# Reading a nanobody interface on ribosomal protein bL21

Let's begin with the surface our nanobody covers. It is a patch of strands and neighbouring loops, where hydrophobic side chains lie among charged ones and some backbone is open to hydrogen bonding. It belongs to our target, large ribosomal subunit protein bL21.

Target sequence: MYAIIATGGKQYKVSEGDVIKVEKLGVEAGSAYTFDQVLVVGGEETKVGDPVVAGATVEASVVEDGKDKKVIVYKYKRKTGYHKKQGHRQPYTKVKIEKINA

Starting nanobody: EVQLVESGGGLVQPGGSLRLSCAASRFISSFEFMYWVRQAPGKGLEWVSEINKKGDPTKYPDSVKGRFTISRDNAKNTLYLQMNSLRPEDTAVYYCAAWKYLDEYDPFYSAEYRGQGTLVTVSS

Predicted complex (target, then binder):
């Protein structure tokens, strides 16, 4: 069974037992956290949200906060535009996925 | 950037068949899962099929199992739904859908994709 969740403007595919890094949640390590923006719950039957699956949640435990390494993006072509993000460590929250509630 | 366009809907009698197509502008091979969903008038969105990147396994709810077949042609960037033994309760707007999510290989981009839909009307 898997879920696709949205948090921090980004989407993640998760299964129970996964440890993932998400956009910073602002919650203390060791705390329980519930993701309520569930876009898909996949299993024997699949539920698809419009935009979210009503009543679905993903329960997690917060492992830690931290910061990742620098991120740099370059220009490829004039038509695609050019942007450069000045590198700095990106804040994240590491969570363990405990339970998918459909 | 990726656009999904459904086609093949129409009016059909009960017991009839239709084949829906979902043309993608590029790269359906990058979607781990693709889906057909439908929305009957005044109802919520209902999942009707799921297919993984390899084209197997496929999944269906009991309401369409044995009547509907999902398939994908990654070389043509096209998803299909073959609908047989159609019933009036299959009347709905049908959408193809996919989700792109972050992973270790693409840590920066995620998006939800759904076409504008194609209407299937099953009536005598």

Every structure and binding effect you will meet here is computed rather than measured. Numbering runs sequentially along each chain, without an antibody scheme.

At the start, the binder's CDR3 loop covers target I4 and the strand from K10 to K13, and reaches target L39 and V40. CDR1 meets target Y2, while CDR2 and the framework face the target loop from G43 to D50. We will rank a series of variants, each built on the best design so far.

## Trial 1: Y101A and F108I

Both substitutions are in CDR3, where Y101 rests against target I4, Q11, Y12 and K13, and F108 against target V71. After this pair, predicted affinity is far lower. The variant has no reliable pose. Lost aromatic surface may explain it, but we cannot separate the two changes.

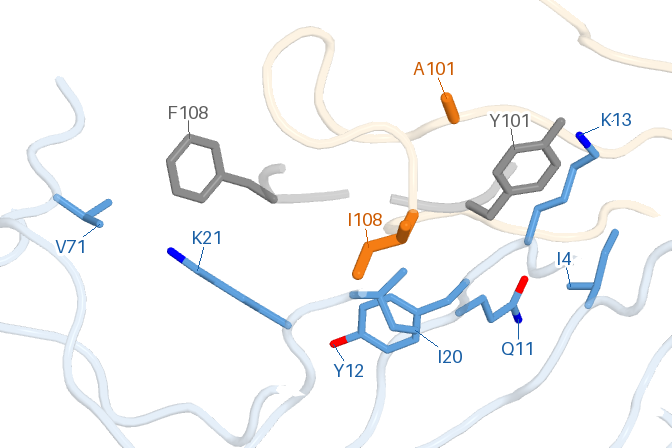
F108I and Y101A on the earlier pose near target I4, Y12 and V71, with old side chains gray, new ones orange and target residues blue. These views use one predicted model apiece and draw its polar contacts as dashes; the description keeps to bonds found in a majority of the models.

## Trial 2: A111S

A111, in CDR3, only grazes target Q11. Next to the starting design, the A111S variant is predicted to bind far worse. It finds no dependable placement, and that faint contact does not explain why one hydroxyl costs so much.

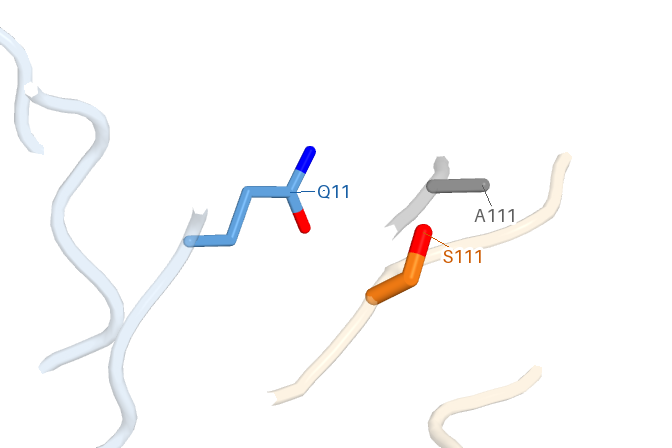
A111S beside target Q11.

## Trial 3: F33Y and Y101R

F33 in CDR1 touches target Y2, while the binder's Y101 covers target I4 and Q11 through K13. Incorporating both substitutions is expected to reduce affinity sharply. The bound arrangement becomes uncertain, perhaps because both add polarity at packing positions. We keep the starting design.

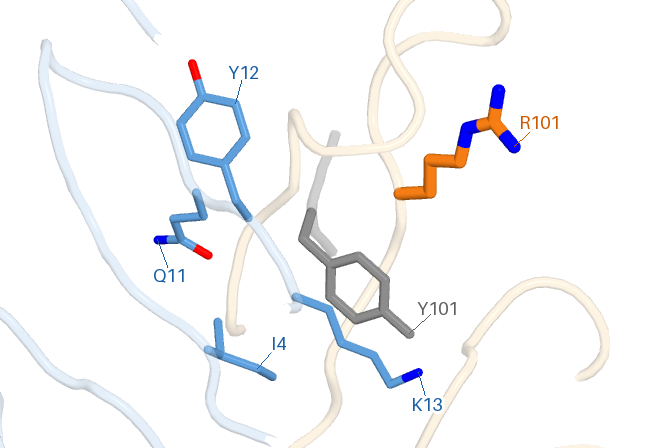
Y101R on the earlier pose, near target I4, Q11, Y12 and K13.

## Trial 4: F108H and S110V

In CDR3, F108 contacts target V71, and S110 lies against target Q11, hydrogen bonding to its backbone. After these substitutions, predicted affinity is far higher, and we carry both forward.

The pose shifts. H108 bonds to the backbone of target K13 through both its own backbone and its side chain, and meets target D18 and I20. V110 pairs backbones with target Q11 and nestles among target I4, Y12 and K13. Valine favors extended backbone, so strand-like pairing plausibly drives the gain, though neither substitution is isolated. Meanwhile, binder E32 loses its salt bridge to target K13, and binder F33 leaves target Y2.

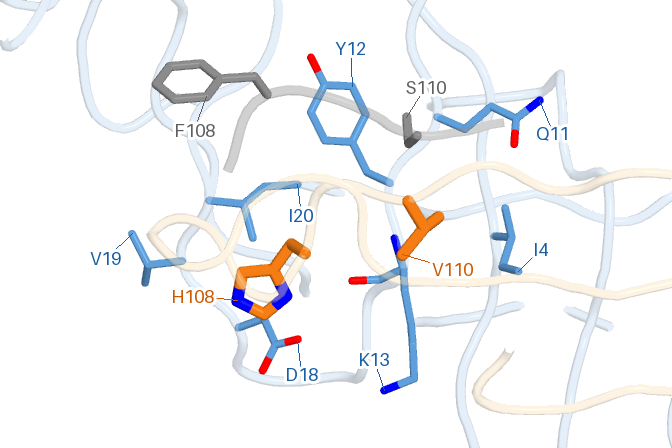
S110V and F108H near target I4, Q11, K13, D18 and I20, with the old binder laid onto the new pose.

## Trial 5: H108W

H108 holds the backbone of target K13 and touches target D18 and I20. Next to the best design so far, the H108W variant is predicted to bind worse. Tryptophan keeps the backbone pairing, but its side chain bonds to target D18 instead, and binder V110 loses target I4. The larger ring probably unsettles the loop.

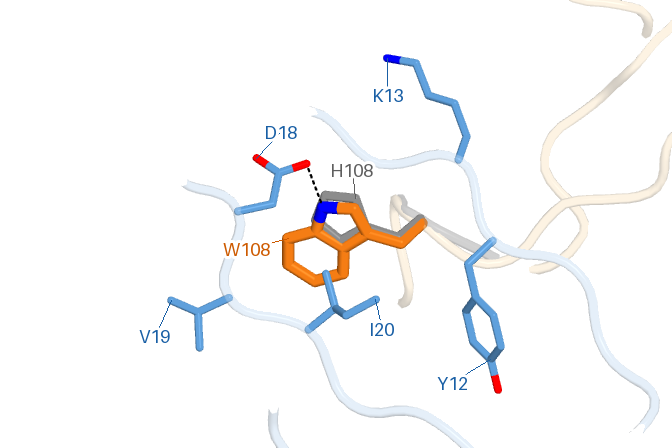
H108W near target K13, D18 and I20.

## Trial 6: Y35D and H108Q

Y35 in CDR1 now leans on target V48, and binder H108 bonds to target K13. Incorporating this pair should reduce predicted affinity greatly. No trustworthy pose emerges. A charge beside a valine is one suspect, though the glutamine may contribute.

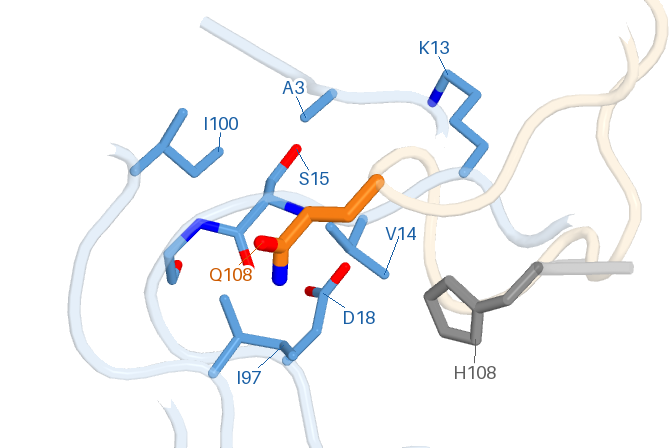
H108Q on the earlier pose, with target K13, E16 and D18.

## Trial 7: W99M

W99 in CDR3 spans target Y2, I4 and K13, and hydrogen bonds to that tyrosine. After W99M, computed affinity is much lower. Methionine retains only target K13, and several other binder contacts fall away. A flexible chain apparently cannot replace the broad indole.

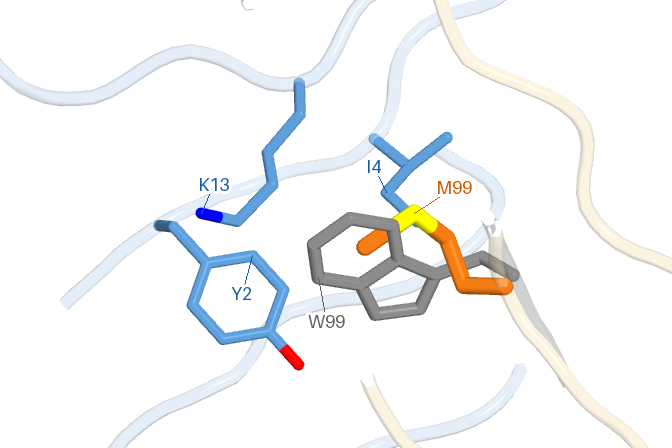
W99M with target Y2, I4 and K13.

## Trial 8: Y101L

In the current pose, Y101 of CDR3 merely brushes target K13. Compared with the best design so far, the Y101L variant is modelled to bind worse. Leucine makes no lasting contact, while binder E112 and R114 lose target V40 and L39, respectively. The tyrosine may therefore act indirectly, supporting the loop's shape.

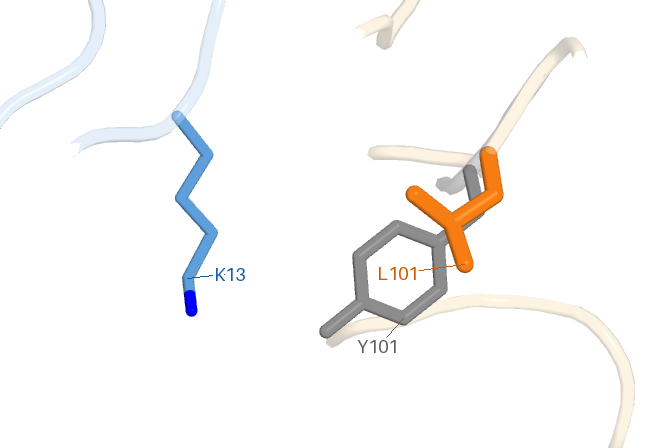
Y101L beside target K13.

## Trial 9: Y101F and Y109L

These CDR3 tyrosines face one target strand, with Y101 skimming its K13 and Y109 resting on its K10. Incorporating both substitutions is predicted to reduce affinity. F101 now presses on target K13, and L109 on target K10 and Y12. Hydrogen bonds to target Y2 and D50 disappear elsewhere, which may outweigh the added packing.

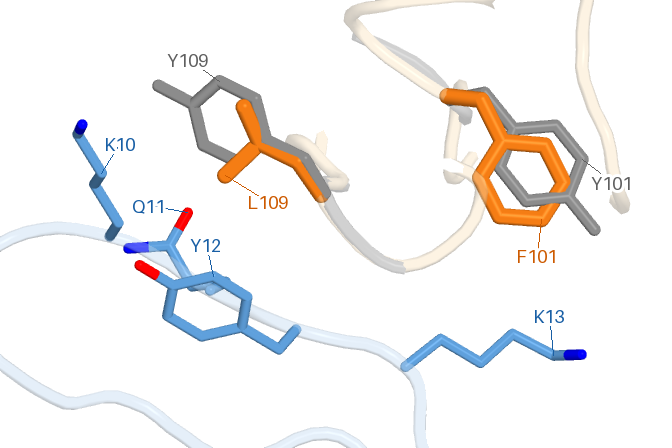
Y109L and Y101F along target K10 through K13.

## Trial 10: Y101F and V110Y

Binder Y101 hardly reaches target K13, whereas V110 fits against target I4 and Q11 through K13. After this pair, predicted affinity is far lower. There is no reliable pose to inspect, but tyrosine may be too large for the valine's place.

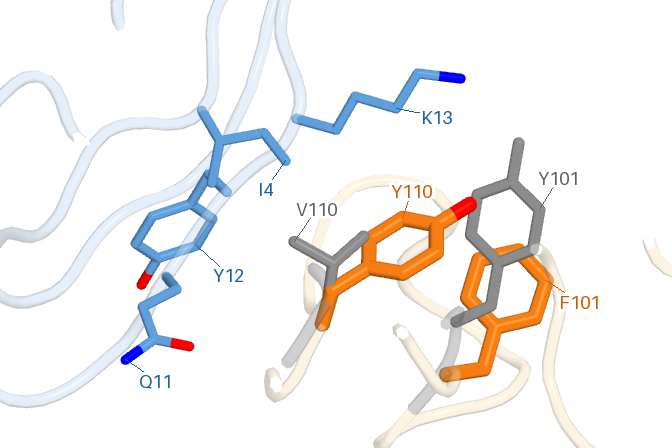
V110Y and Y101F near target I4, Q11, Y12 and K13.

## Trial 11: Y35N and Y109F

Binder Y35 touches target V48, and Y109 touches target K10. Next to the best design so far, this variant is expected to bind much worse. F109 keeps its partner, while N35 has none that lasts and surrounding contacts rearrange. That points toward position 35 without proving it.

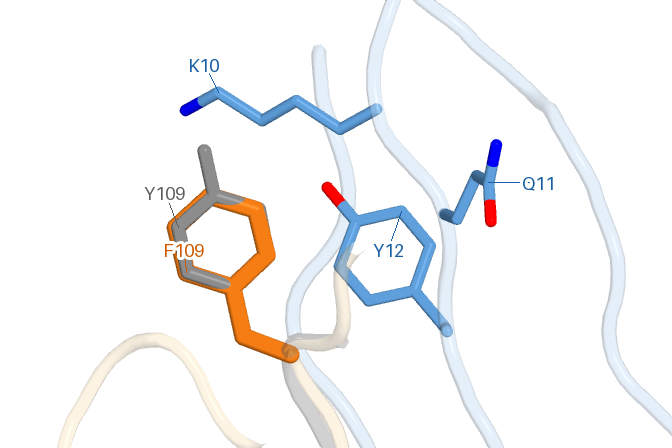
Y109F beside target K10, Q11 and Y12.

## Trial 12: K59R

Over in CDR2, K59 lies along target E44 and bonds to its backbone. Incorporating K59R should leave predicted affinity about the same. Arginine adds a bond to the backbone of target G43, yet either long, positive side chain seems adequate. Lysine stays.

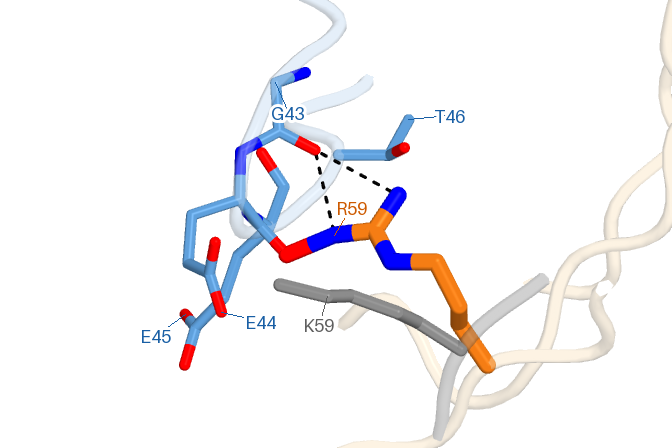
K59R at the target loop from G43 to T46.

## Trial 13: Y35A and H108W

We return to binder Y35, on target V48, and H108, on target K13, D18 and I20. After both substitutions, modelled affinity is far lower, and the pose is unresolved. H108W alone costs less, suggesting that removing the ring at 35 adds to the loss.

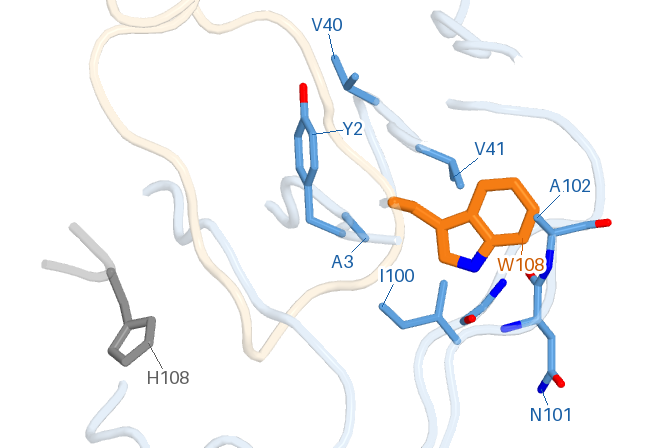
H108W on the earlier pose, with target Y2, V40 and I100.

## Trial 14: H108Y and V110S

These two CDR3 residues pair backbones with target K13 and Q11. Against the best design so far, the double variant is predicted to bind far worse. It has no convincing placement. Extra bulk at 108, lost hydrophobic surface at 110, or both could undo the pairing.

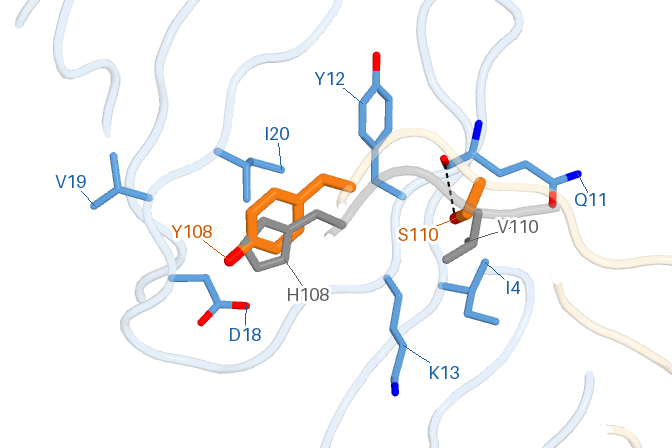
H108Y and V110S near target I4, Q11, K13 and I20.

## Trial 15: H108M

Recall that binder H108 uses both backbone and side chain to hold target K13. Incorporating H108M is expected to reduce affinity. Methionine preserves the backbone pairing and contact with target D18 and I20, but loses the side-chain hydrogen bond. Tryptophan loses that same bond, so it probably matters.

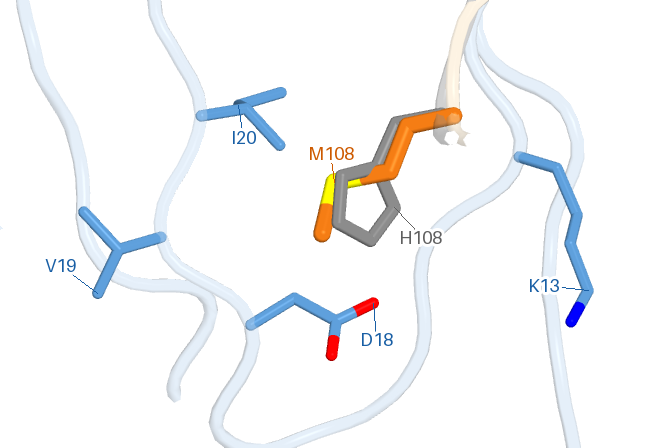
H108M near target K13, D18 and I20.

## Trial 16: E112F

E112 in CDR3 sits against target V40, with its backbone bonded to target Q11. After E112F, predicted affinity is higher, and we carry it forward.

Phenylalanine keeps the backbone bond and spreads across target L39, V40 and V48. This hydrophobic cluster likely suits a ring better than a carboxylate, which is costly to take out of water. Elsewhere, binder Y35 trades target V48 for T46 and a hydrogen bond to target Y2, and binder R114 forms a salt bridge with target D50.

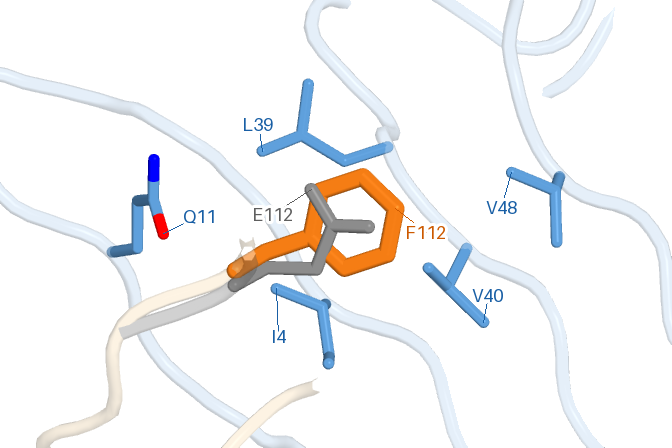
E112F with target Q11, L39, V40 and V48.

## Trial 17: Y35F

Binder Y35 now bonds to target Y2 and rests on target T46. Next to the best design so far, the Y35F variant is predicted to bind about equally well. The hydrogen bond goes and the packing remains, so the ring appears to be the useful part. We retain tyrosine.

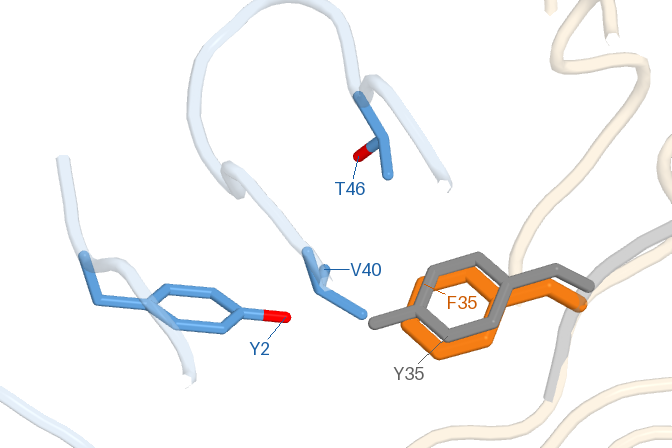
Y35F near target Y2, V40 and T46.

## Trial 18: F33I

F33 in CDR1 currently has no persistent target contact. Incorporating F33I is predicted to boost affinity, and we keep it. Isoleucine meets target Y2, and binder L45 regains target V48, although binder W99 loses its hydrogen bond to target Y2. The smaller, branched side chain presumably fits this pose better.

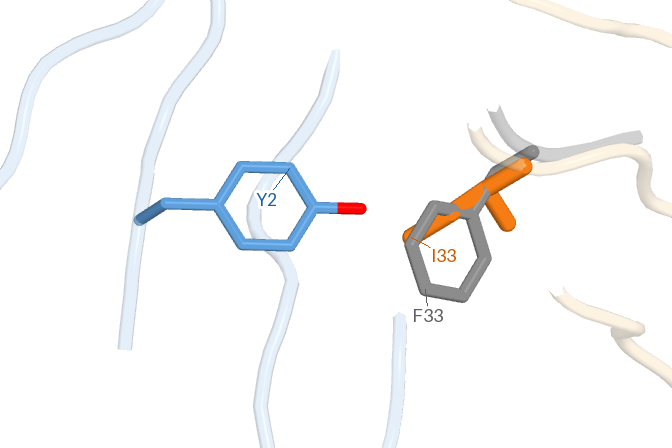
F33I beside target Y2.

## Trial 19: E50S and H108Q

E50 in CDR2 hydrogen bonds to target T46, and binder H108 to target K13. After this pair, predicted affinity is lower, so neither is kept. S50 scarcely reaches target T46. Q108 keeps the backbone pairing and touches target Y12 and I20, but lacks histidine's side-chain bond. Either loss could be responsible.

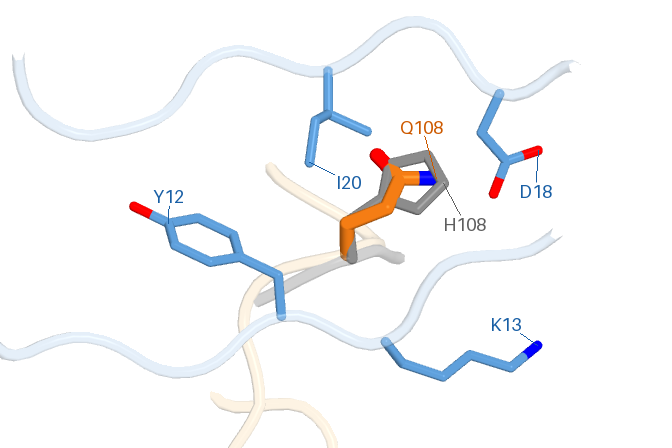
H108Q near target Y12, K13, D18 and I20.

## What this target asks of a binder

The best design overall carries F33I, F108H, S110V and E112F, and is predicted to bind far better than the start, with a confidently modelled interface.

Its sequence: EVQLVESGGGLVQPGGSLRLSCAASRFISSFEIMYWVRQAPGKGLEWVSEINKKGDPTKYPDSVKGRFTISRDNAKNTLYLQMNSLRPEDTAVYYCAAWKYLDEYDPHYVAFYRGQGTLVTVSS

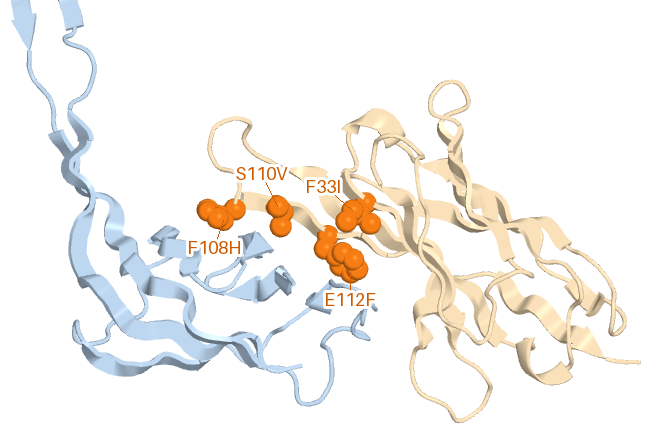
The whole final complex, with the target pale blue, the binder pale orange and the side chains that differ from the start as orange spheres.

So what should you take home? The predictions favor a CDR3 that pairs its backbone with target Q11 and K13. In that loop, they favor histidine at 108 for its additional hydrogen bond, a compact valine at 110, a broad tryptophan at 99, and a hydrophobic ring at 112 over target L39, V40 and V48. Tyrosine at 101 is worth keeping despite little direct contact.

In CDR1, they favor a branched hydrophobic residue at 33 against target Y2, and an aromatic ring at 35, with or without its hydroxyl. Lysine and arginine serve alike at binder position 59, while framework V37, L45 and W47 cover the adjoining stretch of target loop.

They argue against shrinking the binder's rings at 35 and 99, replacing its H108, or putting serine at 111. Bulky or polar residues at 110 also look risky, although that evidence, like the evidence against small residues at 35, comes only from paired substitutions.